The target is a HigA2-like helix-turn-helix domain-containing protein from Neorickettsia.

Target sequence: MLKDIVRDDKISEGGEYVDVDRFSISDPSQLSDVRSILVKRISQIIAYNNWSQKYAASLLKIDQPKVSQIKSFKTEGFSLERLLKFFILLGWKVDVRLTK

Starting binder: QELADFSPEERRAAREIAREAGIDPYDPDELVDPVIEMRPAESLTDAEMRAALRRFRVASRLWRLLYRRRQRRRRRRRRRQ

Predicted starting complex, target first:
Amino acid sequence: MLKDIVRDDKISEGGEYVDVDRFSISDPSQLSDVRSILVKRISQIIAYNNWSQKYAASLLKIDQPKVSQIKSFKTEGFSLERLLKFFILLGWKVDVRLTK
Amino acid sequence: QELADFSPEERRAAREIAREAGIDPYDPDELVDPVIEMRPAESLTDAEMRAALRRFRVASRLWRLLYRRRQRRRRRRRRRQ
Repeated sequence: MLKDIVRDDKISEGGEYVDVDRFSISDPSQLSDVRSILVKRISQIIAYNNWSQKYAASLLKIDQPKVSQIKSFKTEGFSLERLLKFFILLGWKVDVRLTK
Repeated sequence: QELADFSPEERRAAREIAREAGIDPYDPDELVDPVIEMRPAESLTDAEMRAALRRFRVASRLWRLLYRRRQRRRRRRRRRQ
């Protein structure tokens, strides 16, 4: 279930739970942790849907070795922007804003 | 990097992002965090996808600019003490 990866309870305070993942990054050192979470989430999506690596590669518009890297939870070569593009290609709406 | 280093289109987007956040991008003490929210949706058009990625790039540049200004001010304060 996609809902099991990193939930911020602040998102649910409107009285109705929505399937939203929310990350706040207060320091650049946290970027490695965020990338690791996103790679794991993409790997879980691939596994949950029983997609072959070939089919997943076509969905994400990458080659199969890159899919294998995702399935192995490797973050090297995957910028935060690229990982967000993967979620967009999988049909997620991704919103980025700044907050105090 | 300063806002003057952004393209005109990027400056417009950066001002919009700052306005939405209620921040003054010239205040050296402004502290902001990028927030990334994701949810399942209907498929996006290519244009919508490109716009979302462009917005992410501009938000990231603005955040890093404000973060670097804050860090430089903290270092100057320490040297004077």

Every structure and binding outcome here comes from prediction, not measurement.

## Design 1

Q: Binder W63, in helix 2, rests against target D27, P28 and L98. What does W63H do?

A: Predicted affinity is essentially unchanged, so the starting binder stays. Histidine only grazes target L98, suggesting that the larger ring's contacts are dispensable here.

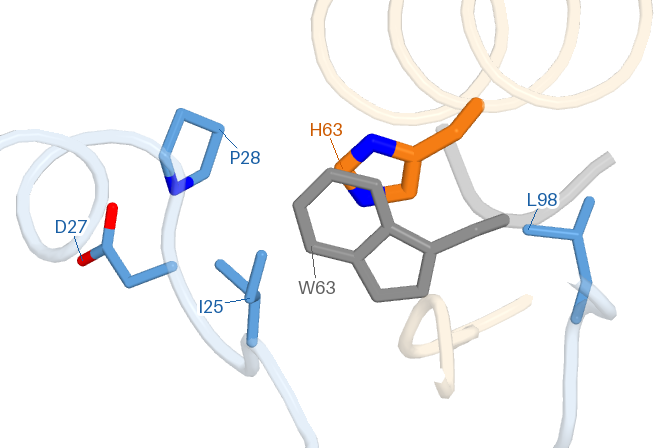
W63H near target D27, P28 and L98, with the old side chain gray, the new one orange and target residues blue. In every panel, a dashed line is a polar contact in that particular model; the text goes by what most predictions agree on, which may be fewer bonds.

## Design 2

Q: On the binder's strand, M38 forms a backbone hydrogen bond with target D21 and nestles among target F23, L38, F87, W92 and V94. How does M38L compare?

A: Predicted affinity holds level, and methionine stays. Leucine keeps these contacts except target L38, while binder L44 gains target I88. A similarly sized hydrophobic residue apparently serves this pocket equally well.

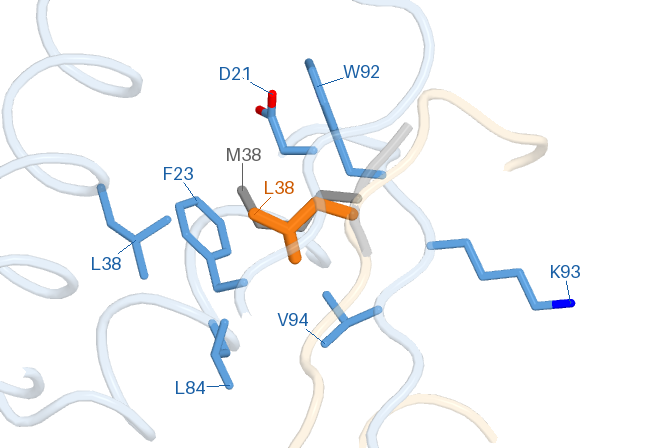
M38L among target F23, L38, W92 and V94.

## Design 3

Q: Binder L31 grazes target T99 and K100, E37 forms salt bridges with target R22 and R97, M38 fills the pocket, and A41 meets target G91 and K93. What follows from L31K, E37K, M38F and A41Q?

A: The combination is computed to be unfavorable, with no reliable placement. Lysine may repel the target arginines, or phenylalanine may crowd the pocket, but neither is tested alone.

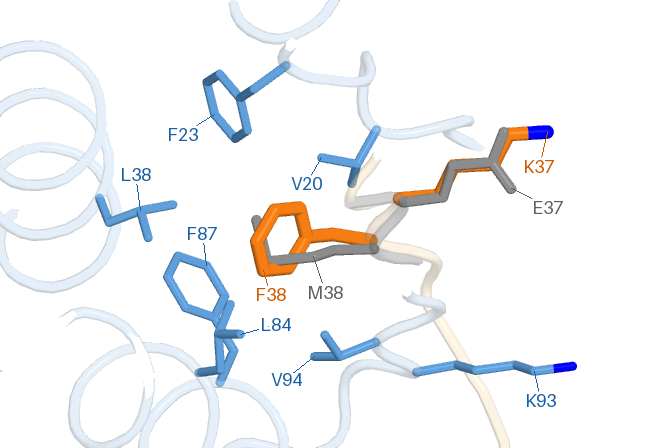
M38F and E37K near target V20, F23, F87 and V94.

## Design 4

Q: Binder P40 touches target D19 and W92, while binder R64 has no steady partner. What if P40K and R64N join L31R, at the interface's edge, and E37L, at the salt bridges?

A: Predicted affinity decreases sharply, leaving the pose uncertain. Removing an acidic residue beside two target arginines is one plausible cause.

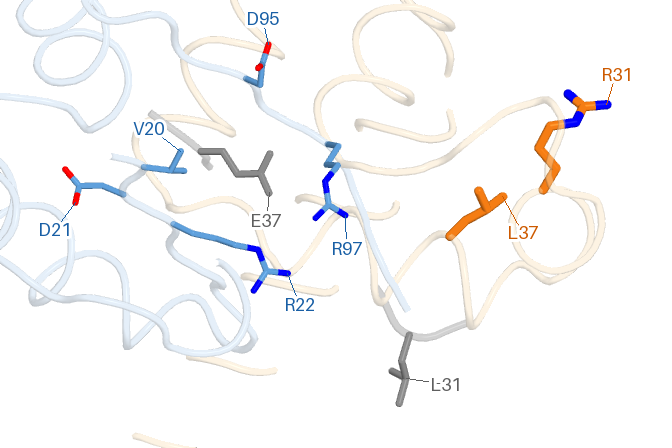
E37L and L31R overlaid on the earlier pose, with target R22, D95 and R97.

## Design 5

Q: Binder I23 touches target K100. Along the binder's strand, V35 contacts target R22, S24, R97 and T99, I36 meets target L80 and L84, and R39 meets target V20. How do I23K, V35D, I36V and R39K fare?

A: They are computed to be strongly unfavorable, without a dependable pose. Added charges and a shorter side chain at 36 may erode hydrophobic packing.

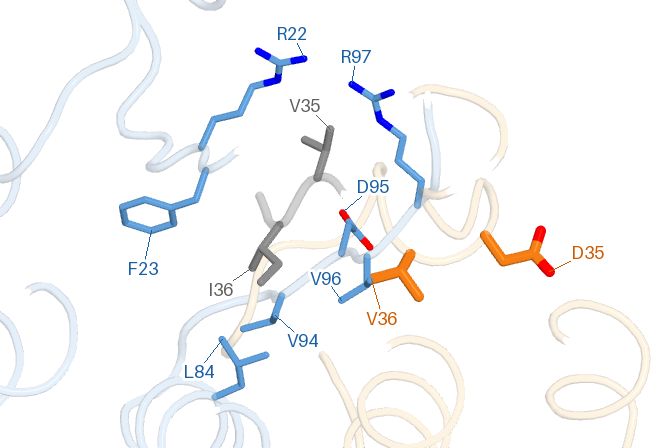
I36V and V35D overlaid on the earlier pose, with target R22, L84 and R97.

## Design 6

Q: In the binder's second helix, F56 lies against target L80, E81, L84 and V96, and L62 against target L98. What happens when F56L and L62N accompany the strand replacements E37Q and P40D?

A: A large decrease in predicted affinity results, and the new contacts are uncertain. Lost hydrophobic bulk and lost salt bridges could both contribute.

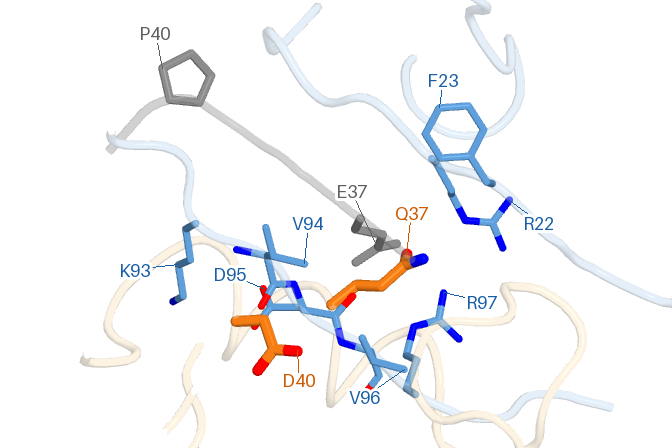
E37Q and P40D overlaid on the earlier pose, with target R22, K93 and R97.

## Design 7

Q: Binder P28 has no lasting contact, while binder D33 meets target I25, S26 and T99. What comes of P28E and D33E, plus M38L and P40R beside target W92?

A: Predicted affinity decreases steeply, with no clear pose. Since M38L alone is neutral, suspicion falls on the others, perhaps the loss of the rigid proline ending the strand.

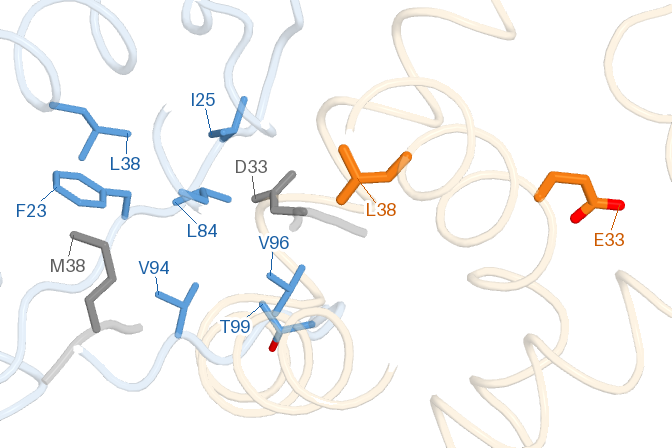
M38L and D33E overlaid on the earlier pose, with target F23, I25, V94 and T99.

## Design 8

Q: Binder L53, in helix 2, leans on target K85 and I88. What is the effect of L53K?

A: The replacement is computed to be unfavorable. No trustworthy pose emerges, but lysine would probably put a positive charge beside target K85 and cover I88 poorly.

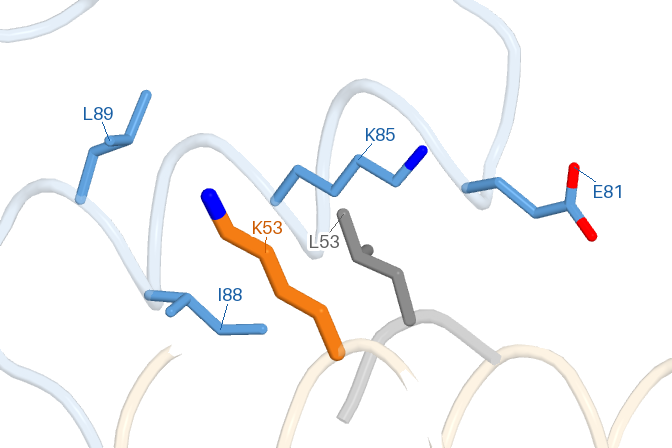
L53K near target E81, K85, I88 and L89.

## Design 9

Q: Binder E30 skims target K100, M38 occupies the pocket, R55 hydrogen-bonds to the target's V96 backbone, and R57 pairs with target E81. What do E30Y, M38V, R55M and R57K do?

A: Predicted affinity decreases greatly, and placement is unreliable. Valine may underfill the pocket, and methionine cannot donate arginine's hydrogen bond, but the effects are inseparable.

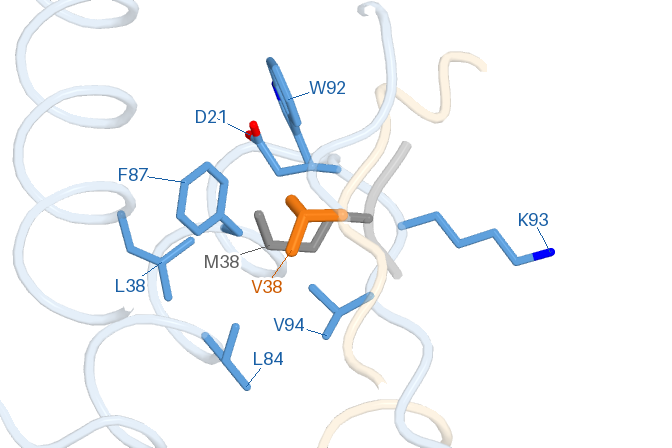
M38V among target L38, F87, W92 and V94.

## Design 10

Q: Binder Y67 hydrogen-bonds to target D27 and touches target P28. How does Y67E fare alongside E30Y near target K100, E37Y at the salt bridges, and A41E near target G91?

A: This set is computed to be highly unfavorable and lacks a settled pose. Possible causes include the missing salt bridges and repulsion from target D27.

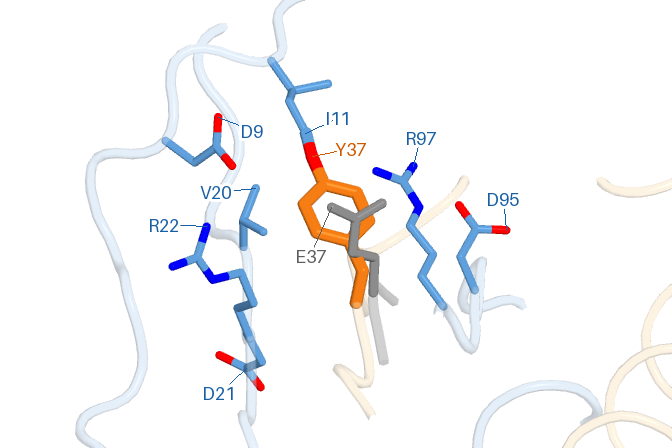
E37Y near target R22, D95 and R97.

## Design 11

Q: Binder M38 both fills the pocket and bonds to the target's D21 backbone. What does M38P do?

A: Predicted affinity decreases. The pose is uncertain, but proline, unlike the tolerated leucine, lacks a backbone NH and likely disrupts strand pairing.

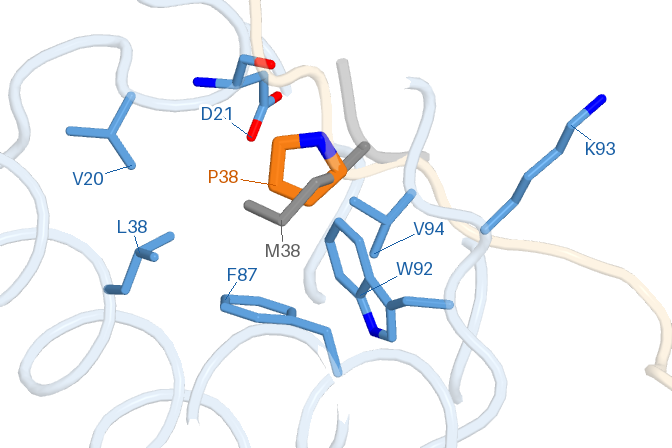
M38P near target D21, F87, W92 and V94.

## Design 12

Q: Binder A21, in helix 1, sits against target L98. How does A21R compare?

A: It is computed to be unfavorable, with no dependable placement. A long, charged side chain probably fits this close hydrophobic contact poorly.

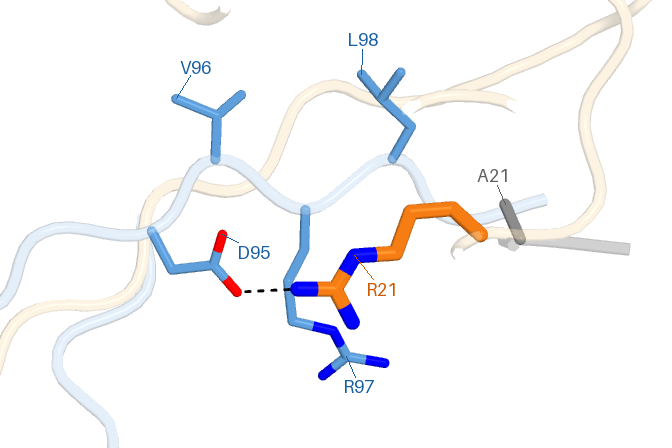
A21R near target R97 and L98.

## Design 13

Q: Just past the strand, binder A41 bonds to the target's G91 backbone and touches target K93. What follows from A41K?

A: A decrease in predicted affinity follows, so the starting binder remains the best design so far. The new contacts are unresolved, though repulsion from target K93 is plausible.

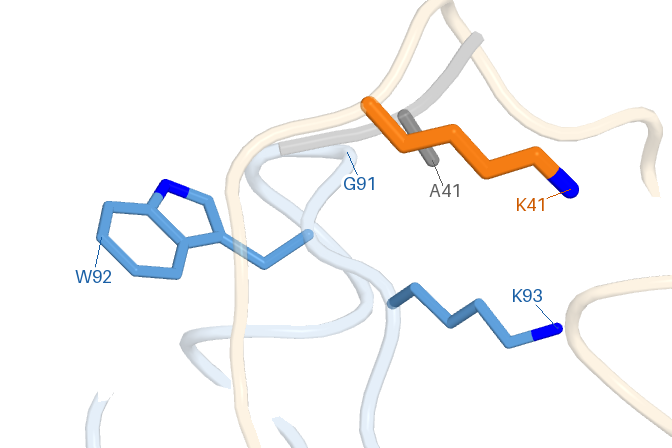
A41K beside target G91, W92 and K93.

## Design 14

Q: Early in the strand, binder P34 touches target I25 and bonds to its backbone. What does P34L do?

A: Predicted affinity increases greatly, making this the best design so far. Leucine retains the contacts with target I25 and also reaches target L98. Elsewhere, binder E30, D33 and L44 gain target K100, S24 and I88, respectively, while binder V32 loses target T99. Leucine likely helps by bridging two hydrophobic residues, and its backbone may suit a strand better.

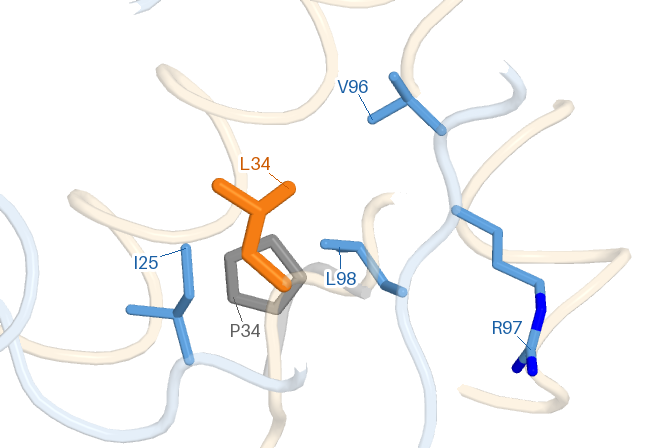
P34L near target I25, V96 and L98.

## Design 15

Q: With P34L carried forward, binder R15 has no steady contact, D33 meets target S24, I25, S26 and T99, M38 fills the pocket, and L44 touches target I88. How do R15L, D33N, M38L and L44V fare?

A: Together they are computed to be favorable, and all four enter the best design so far. Binder L15 has no steady partner, N33 keeps only target S26 and T99, and V44 still touches target I88. Binder L38 lies against target D21, F87, W92 and V94, giving up target F23 and L38. These contacts do not explain the gain, and no single replacement can be credited.

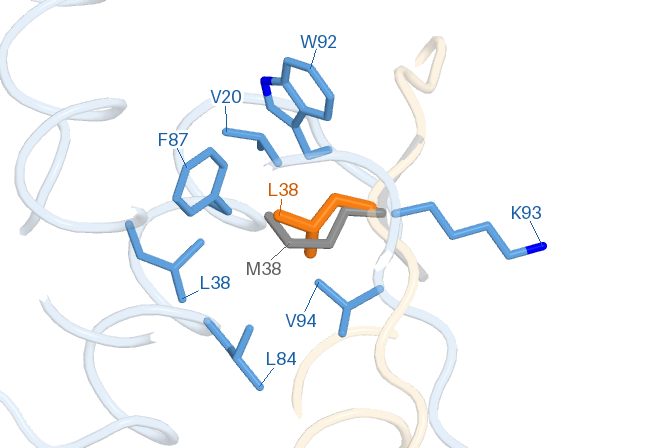
M38L among target L38, F87, W92 and V94.

## Design 16

Q: Binder W63 now bonds to the target's I25 backbone and touches target I25, D27, P28, L31 and L98. What does W63H do in this setting?

A: Predicted affinity stays about the same, and tryptophan is retained. Histidine bonds to the backbones of target I25 and S26 and touches target I25 and P28, while several other contacts shift. Polar bonding may offset the reduced packing.

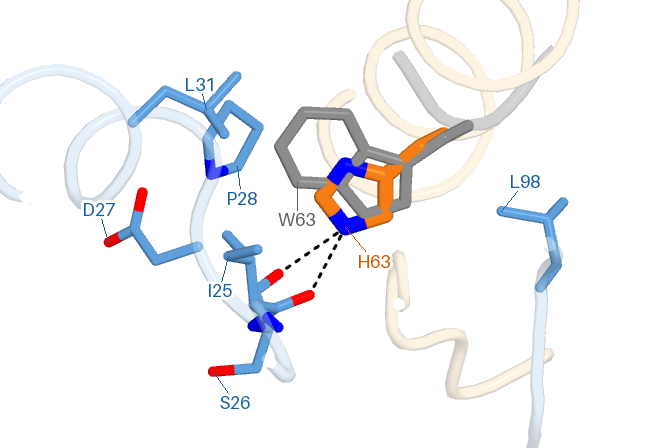
W63H near target I25, S26, P28 and L98.

## Design 17

Q: Binder S43, in the loop after the strand, has no stable target contact. How does S43G compare?

A: The replacement is computed to be roughly neutral and is not kept. Glycine merely brushes target G91, suggesting that this side chain contributes little.

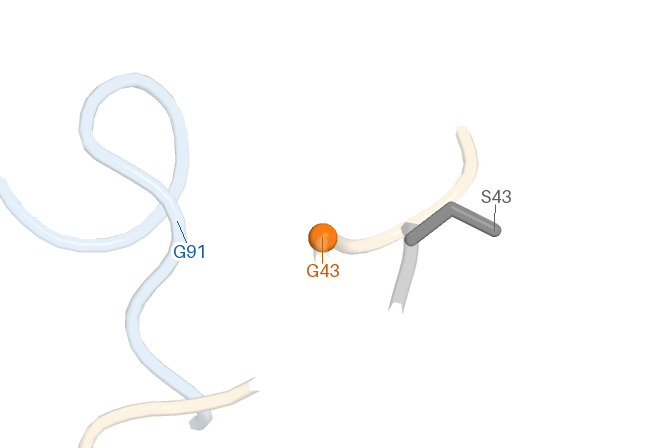
S43G near target G91.

## Design 18

Q: Binder E42, in the same loop, also lacks a steady partner. What is the effect of E42L?

A: Predicted affinity decreases sharply, and no reliable pose remains. The contacts offer no explanation, though an exposed leucine might disturb the loop.

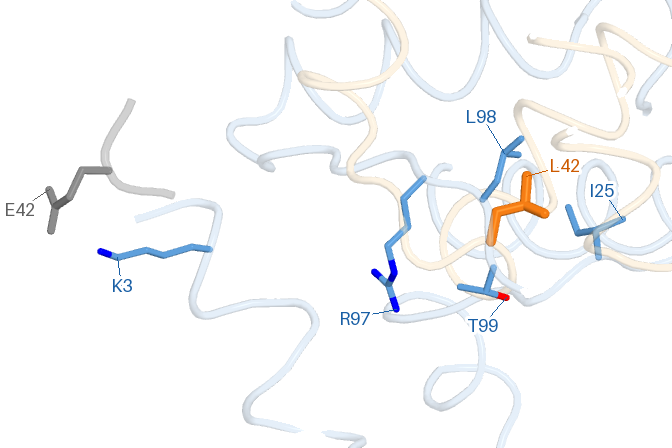
E42L overlaid on the earlier pose, with target K3, I25, R97, L98 and T99.

## What the predictions favor

Design 15 is best overall, carrying R15L, D33N, P34L, M38L and L44V. Its interface is confidently modelled, and its predicted affinity is far above that of the starting binder.

Final binder: QELADFSPEERRAALEIAREAGIDPYDPDELVNLVIELRPAESVTDAEMRAALRRFRVASRLWRLLYRRRQRRRRRRRRRQ

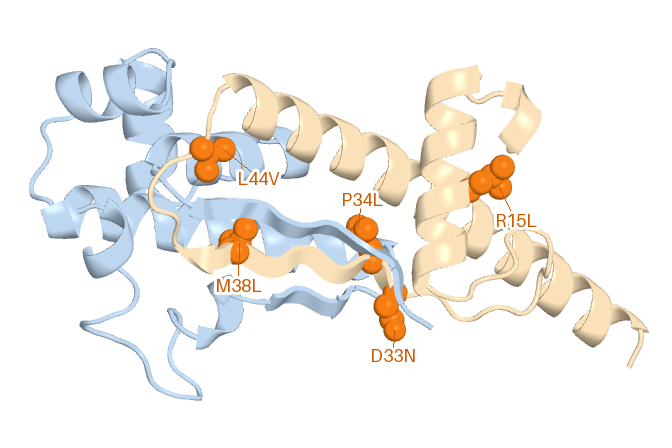
The final complex, with the target pale blue, the binder pale orange and side chains differing from the start as orange spheres.

The predictions favor a binder strand, spanning positions 33 to 40, that pairs with the target's backbone on both sides. The clearest gain is leucine at 34, reaching target I25 and L98. Methionine or leucine suits the pocket at 38. Binder V35, I36, E37, P40 and F56 appear worth keeping for their packing and salt bridges, although that evidence comes only from combined replacements.

In the binder's helices, the predictions favor small alanine at 21 and hydrophobic leucine at 53, while 63 accepts tryptophan or histidine. They disfavor proline at 38, arginine at 21, lysine at 41 or 53, and leucine in place of the loop glutamate at 42.